# Side-chain swaps in a minibinder against a bacterial core-binding domain protein

The target is a bacterial core-binding (CB) domain-containing protein.

Target sequence: MGQKPKKLLEQVRDVMRLRHYAYRTEATYIHWIKRYILFHHKQHPREMGRCEIEAFLTDLAVNQQVAAATQNQALNAILFLYQKVLEIDITGINAVRASAPRNLPVVLTQAEALAVI

Starting binder: SNGEIPGETEEEKRARIKLRFGQLNNKYFPEFEELFKELESEGIEDPEEIKARLLKFLERLEEEFGEKFSPTEKKIMAELFPEMFKTYKNL

Folding the sequences together gives this model.
């Protein structure tokens, strides 16, 4: 049996520890990376990119109605995965943003509200 | 029920339900993670047993959280789940 590459989440932890991230930040990033990958049913993020990131973040904002800070956490975790762990330069992310708190109840367009999945 | 859309091809139906399954994982992530961990700790590898466990899980979502799944949705989600579990194990 040849040398097998480390599992993805081990790679993430190794890079975060090398860069001296706090344990709580590591746990948060692992959480979001798992959610992102399992949302798309894909085995490896190298096969995904800008569109998949935008779809996931948009689901958080529109369907899960997370706070803006929470969506930013997810974005930061996913960007860390691509840029620091996989060394893939992902640019141009334009996800639907979670609204400021006063916009959350009225963010959806009328068509989006009527077409709720 | 959202099980059928007129004029939809089989490929389009599978893609729509696959998207809904991903959204469901996001909505019930703690519950899905519990299911993944149970399957992993029990060493279950038989795809038919994995599918059966998802079907029980979907019934739980109907009973506890008010979700509604058509028979077509349950069938397709169960067909997708063994690969999703394989992905979880390889992370």
């Amino acid at each position: 049996m040849g040398q097998k590459p480390k599992k993805l989440l081990e790679q993430v932890r190794d890079v975060m520890r090398l860069r001296h991230y706090a344990y709580r930040t590591e746990a948060t990033y692992i959480h979001w990376i798992k959610r992102y990958i399992l949302f798309h049913h894909k085995q490896h993020p190298r096969e995904m990119g800008r569109c998949e990131i935008e779809a996931f973040l948009t689901d958080l904002a529109v369907n899960q109605q997370v706070a803006a800070a929470t969506q930013n956490q997810a974005l930061n975790a996913i960007l860390f995965l691509y840029q620091k762990v996989l060394e893939i330069d992902i640019t141009g992310i334009n996800a639907v943003r979670a609204s400021a708190p006063r916009n959350l109840p009225v963010v959806l367009t009328q068509a989006e509200a009527l077409a709720v999945i | 029920s959202n099980g059928e859309i007129p004029g939809e091809t089989e490929e389009e139906k599978r893609a729509r339900i696959k998207l809904r399954f991903g959204q469901l994982n996001n909505k019930y992530f703690p519950e899905f993670e519990e299911l993944f961990k149970e399957l992993e700790s029990e060493g279950i590898e038989d795809p038919e047993e994995i599918k059966a466990r998802l079907l029980k899980f979907l019934e739980r979502l109907e009973e506890e959280f008010g979700e509604k799944f058509s028979p077509t949705e349950k069938k397709i989600m169960a067909e997708l789940f063994p690969e999703m579990f394989k992905t979880y194990k390889n992370l």

All structures and binding outcomes here are predictions, with no experimental measurement behind them.

## G22->L + K27->L + F29->N

In binder helix 1, the G22 backbone hydrogen-bonds to target H41, and K27 grazes target Q64. F29, in helix 2, rests against target H31 and R35.

Predicted binding is far weaker, and the starting binder remains the parent sequence. The mutant cannot be placed reliably. Crowding at position 22 and loss of the aromatic ring are both plausible causes.

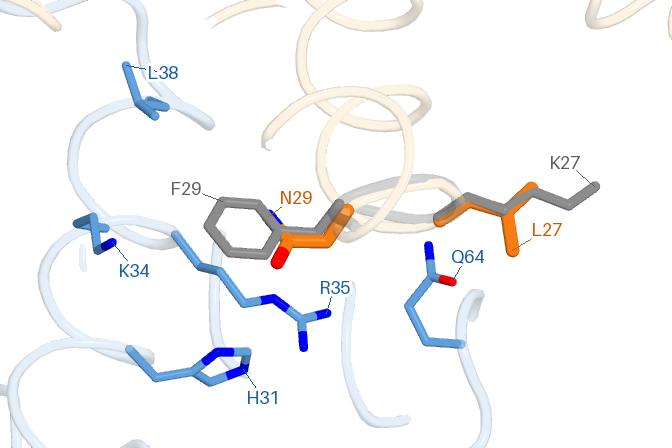
F29->N and K27->L overlaid on the earlier pose near target H31, K34, R35, L38 and Q64, with old side chains gray, new ones orange and target residues blue. Only one of the repeated predictions is pictured each time, with dashes for its possible hydrogen bonds; the text follows the consensus of the predictions, so the two can differ.

## N2->V

Binder N2 sits in a loop with no lasting target contact.

Predicted affinity is about the same, so the parent sequence stays. Valine also makes no stable contact, although binder K27 gains packing against target Q64, and binder F29 against target K34.

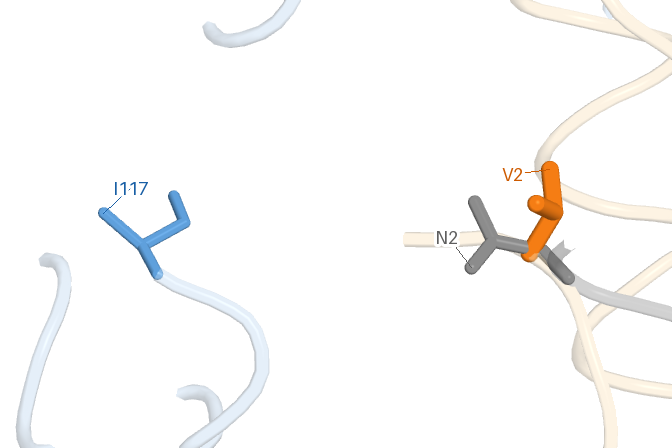
N2->V, shown with target I117.

## E33->T + L91->I

Binder E33, in helix 2, forms a salt bridge with target K34. The terminal L91 pairs its backbone with those of target L8 and L9 and nestles against target L9, K34 and I37.

The modelled interaction gets much weaker, and both swaps are dropped. No dependable pose emerges. Threonine cannot supply the charge, and isoleucine's branching may fit poorly, but the effects are not separated.

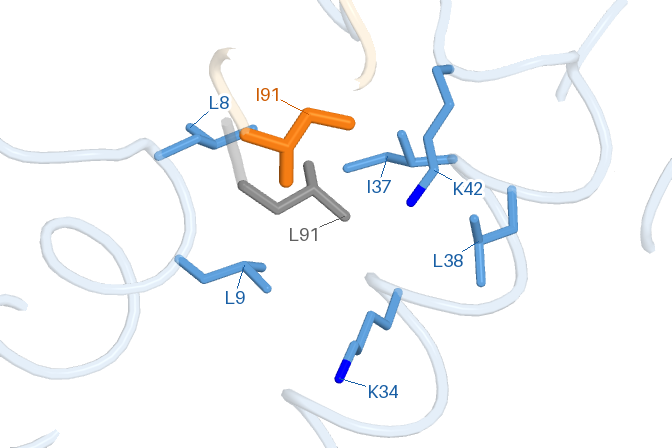
L91->I beside target L8, L9, K34, I37, L38 and K42.

## N2->P

This swap returns to binder N2, the loop residue without a steady partner.

The mutant scores above the parent sequence and replaces it. Proline has no lasting target contact either, so contacts do not explain the gain. Its ring may restrict the loop in a way valine does not.

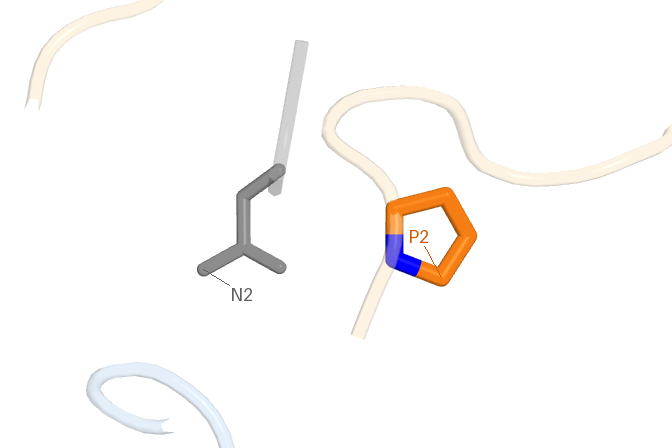
N2->P, with the old binder overlaid on the new pose and no target residue near enough to draw.

## K18->R + K27->L + F29->I

Binder K18, in helix 1, meets target H41 through packing and a backbone hydrogen bond. Binder K27 lies against target Q64, and F29 covers target H31, K34, R35 and L38.

Predicted affinity is far lower, and the mutant is discarded. Its placement is uncertain. Both mutants lacking F29 fare badly, suggesting that the broad ring matters, but both also carry K27->L.

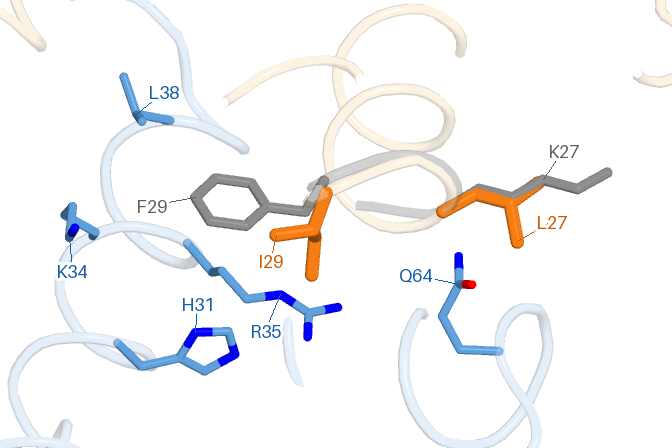
F29->I and K27->L overlaid on the earlier pose, with target H31, K34, R35, L38 and Q64.

## Q23->K

Binder Q23, in helix 1, leans on target F39 and D59.

The swap is expected to hurt and is not kept. Lysine still touches target F39 but loses D59. An opposite charge seems of little use here without the geometry for a salt bridge.

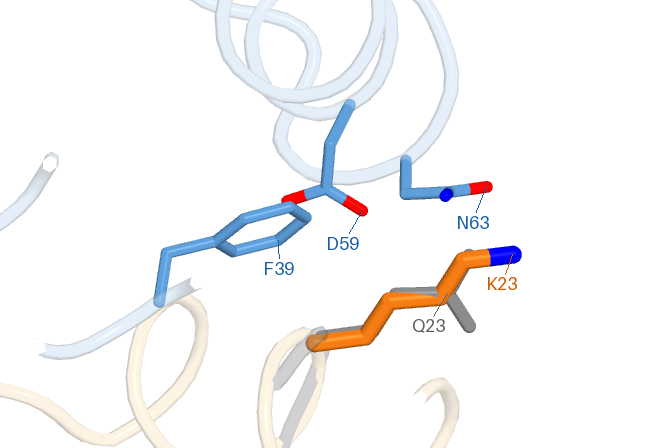
Q23->K near target F39, D59 and N63.

## F21->L + E34->K

Binder F21, in helix 1, contacts target H41. Binder E34, in helix 2, has no persistent target partner.

Predicted binding is stronger, and both swaps enter the parent sequence. L21 keeps the contact with target H41, while the binder's new K34 makes no steady one. Leucine may fit better, or the charge reversal may act indirectly.

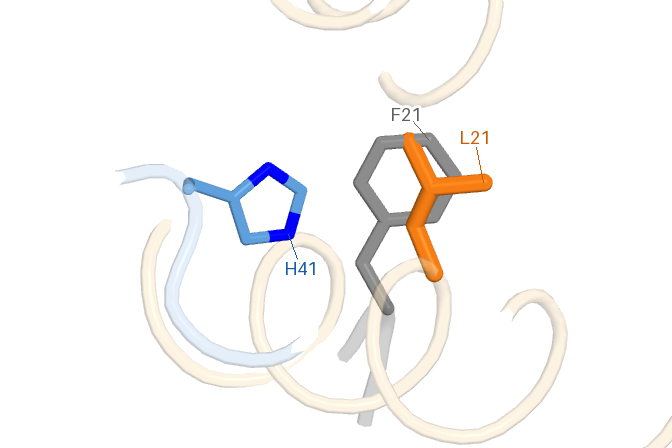
F21->L next to target H41.

## E33->R + F36->V + K89->R

In binder helix 2, E33 pairs with target K34 and F36 brushes target L38. In helix 4, the K89 backbone hydrogen-bonds to target K7.

This mutant scores far below the parent sequence and is dropped. Without a trustworthy pose, the cause is uncertain. Repulsion between arginine and target K34 is plausible, and both mutants that remove the E33 carboxylate suffer heavily.

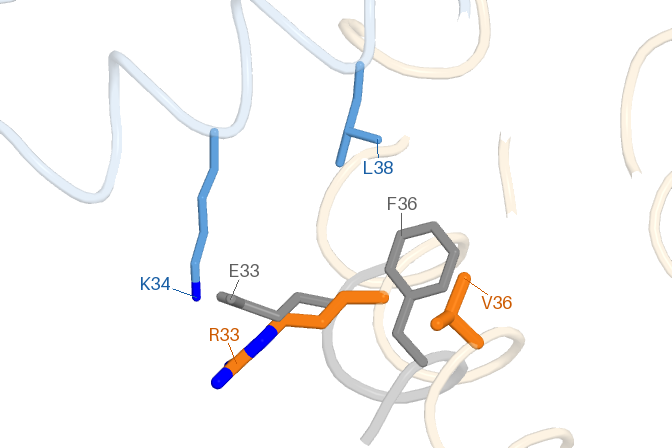
E33->R and F36->V with target K34 and L38.

## K27->L + T87->W

Binder K27 contacts target Q64, while T87, in helix 4, sits against target L38.

Predicted binding is much weaker, so neither swap stays. L27 still touches target Q64, but W87 leaves L38 for target K42, Q43 and H44. Binder E83 trades its hydrogen bond to target Q43 for packing against K42, and binder M84 gains target L38 and H41. The bulky indole may disturb this patch, though K27->L could also be responsible.

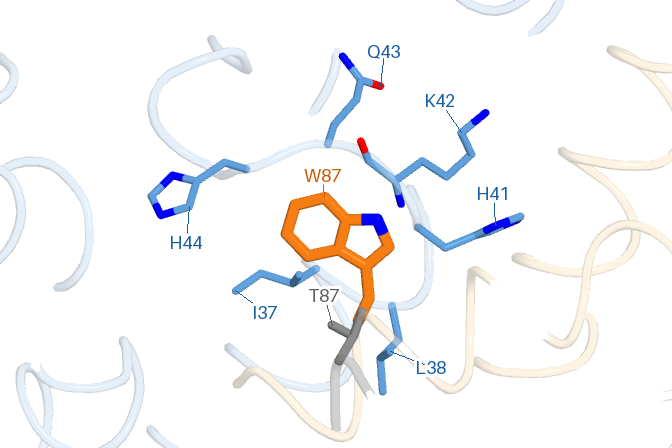
T87->W among target I37, L38, H41, K42, Q43 and H44.

## L21->I + M84->L

Binder L21 rests on target H41, and M84, in helix 4, only skims target L38 and H41.

The modelled interaction gets weaker, leaving the parent sequence unchanged. I21 retains target H41, and L84 packs against both of its target neighbours. Binder E83 again exchanges its bond to target Q43 for contact with K42, a loss that may outweigh the added packing.

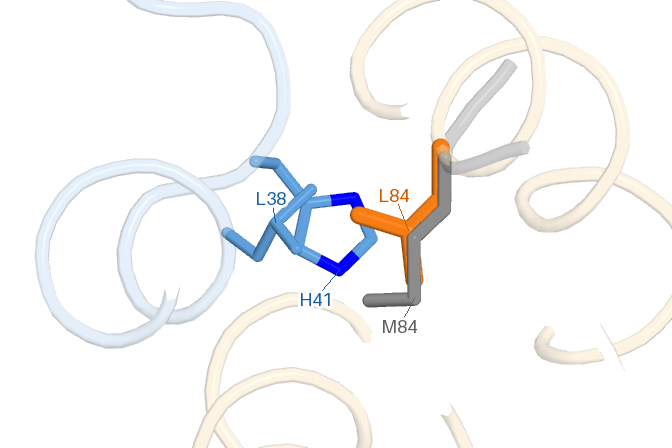
M84->L beside target L38 and H41.

## N25->A + L80->I + T87->I

Binder N25, in helix 1, lightly touches target R35, L38 and F39. In helix 4, L80 has no stable target contact and T87 meets target L38.

Predicted affinity is higher, and all three swaps are carried forward. A25 makes no steady contact, I80 grazes target H41, and I87 spans target L38, H41, K42 and Q43. Isoleucine may suit this patch because, unlike tryptophan, it extends the packing without giving up L38. Its contribution is not isolated, however.

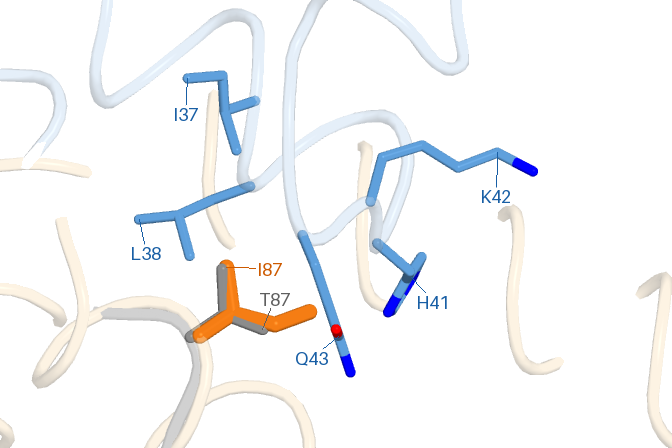
T87->I with target I37, L38, H41, K42 and Q43.

## G22->W

Binder G22 has no side chain and bonds to target H41 through its backbone.

The swap is expected to hurt greatly and is rejected. W22 lies against target L38 and H41, but the backbone bond disappears, and binder K18 and L21 lose H41 too. Binder K37 also nears the like-charged target K34. New contacts from binder N26 to target Q64 and binder F29 to target L38 do not compensate. Glycine probably leaves the room that H41 needs against helix 1.

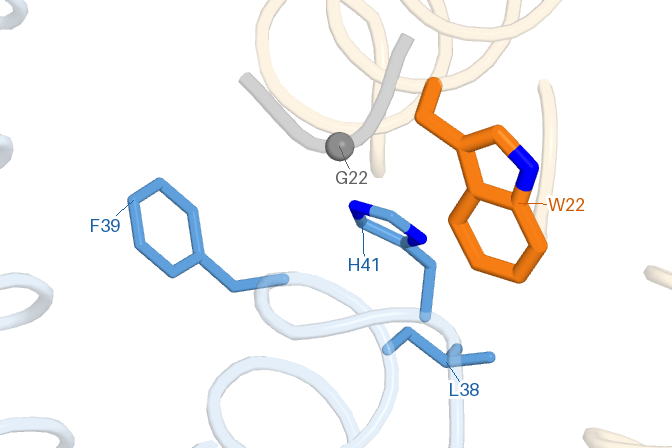
G22->W near target L38, F39 and H41.

## N26->S

Binder N26, in helix 1, hydrogen-bonds to target R35 and D59 and lies against target F39 and F56.

Predicted binding is essentially unchanged, and N26 stays. Serine keeps the backbone and side-chain bonds to target R35 and adds one to Q64, which may offset losing D59 and the aromatic packing.

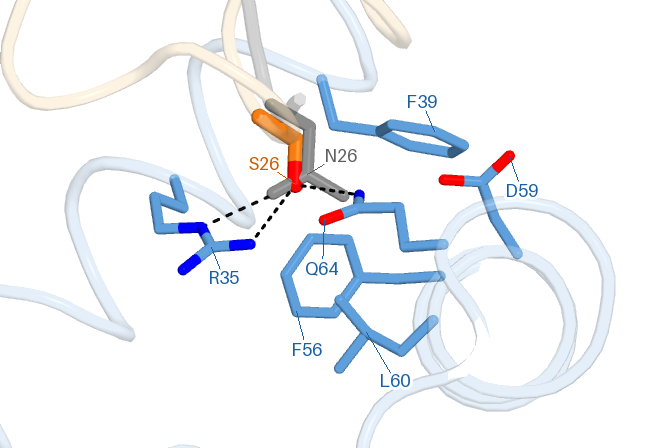
N26->S with target R35, F39, F56, D59, L60 and Q64.

## K18->R + N26->Q

Binder K18 holds target H41, while binder N26 links target R35 and D59 beside F39 and F56.

The pair scores below the parent sequence and is set aside. R18 adds a hydrogen bond to target H41. Q26 still bonds to target R35 and touches F39, F56 and Q64, but loses D59. Binder I87 loses target L38 as binder M84 picks up L38 and H41. Serine gives up D59 without penalty, so glutamine's length or the arginine is a likelier cause.

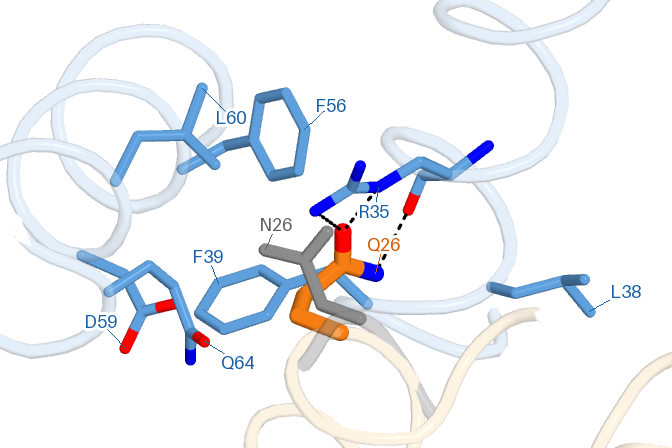
N26->Q among target R35, L38, F39, F56, D59, L60 and Q64.

## Y88->L + K89->R + L91->A

In binder helix 4, Y88 contacts target L38 and the K89 backbone bonds to target K7. Binder L91 bonds to target L8 and L9 and tucks against L9, K34 and I37.

Predicted affinity is lower, and the parent sequence stands. L88 touches target K34 and L38, while R89 only brushes target K7. A91 keeps its backbone bonds and L9 packing but no longer reaches target K34 or I37. Binder I87 loses target L38, although binder F29 gains it and binder M84 gains target H41. A looser hold by the binder's C-terminus may explain the decline.

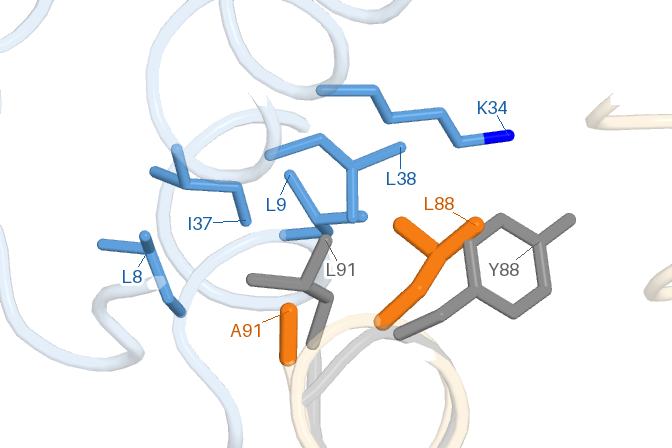
L91->A and Y88->L with target L8, L9, K34, I37 and L38.

## Q23->I + K27->H

In binder helix 1, Q23 sits against target F39 and K27 against target Q64.

The mutant scores about level with the parent sequence and is not adopted. I23 contacts target F39 and D59, and H27 adds a hydrogen bond to target Q64. These extra contacts bring no evident predicted benefit.

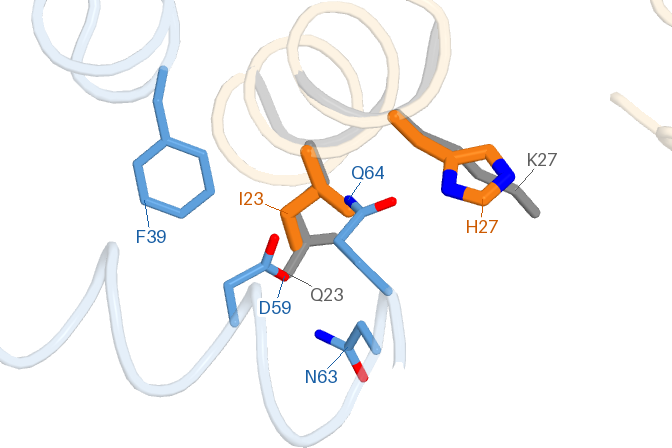
Q23->I and K27->H near target F39, D59, N63 and Q64.

## The resulting design and what the predictions favor

The best design carries N2->P + F21->L + N25->A + E34->K + L80->I + T87->I. Its predicted binding is far stronger than the starting binder's, and its interface is modelled with confidence.

Final binder: SPGEIPGETEEEKRARIKLRLGQLANKYFPEFEKLFKELESEGIEDPEEIKARLLKFLERLEEEFGEKFSPTEKKIMAEIFPEMFKIYKNL

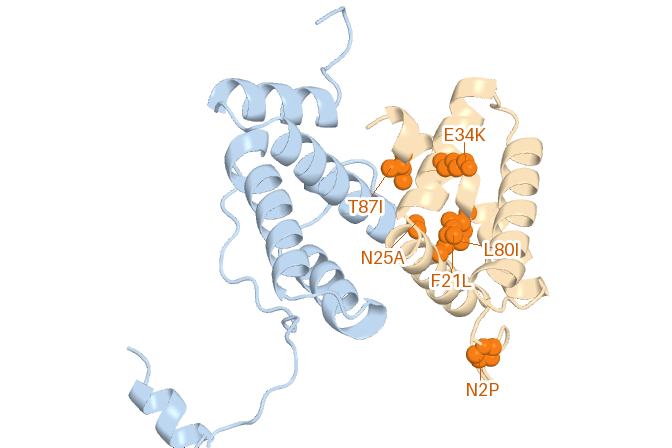
The whole final complex, with the target pale blue, the binder pale orange and side chains that differ from the start as orange spheres.

In binder helix 1, the predictions favor glycine at 22, with K18 and L21 alongside it to hold target H41. Position 26 suits a short polar side chain, asparagine or serine, that bonds to target R35. In helix 2, they appear to favor aromatic F29 over target H31, K34 and R35, and acidic E33 opposite target K34, although this evidence comes from combined swaps.

Toward the binder's C-terminus, the favored arrangement has E83 bonded to target Q43, a medium-sized hydrophobic residue at 87, and Y88 on target L38. The backbones of binder K89 and L91 engage target K7, L8 and L9, while the leucine side chain reaches target K34 and I37. Away from the interface, proline is favored at binder position 2.

The predictions argue against bulk at binder position 22 and lysine at 23. Less certainly, they disfavor leucine at 27, tryptophan at 87, and replacing F29, E33 or L91. Added contacts often fail to raise predicted affinity when existing hydrogen bonds are lost along the way.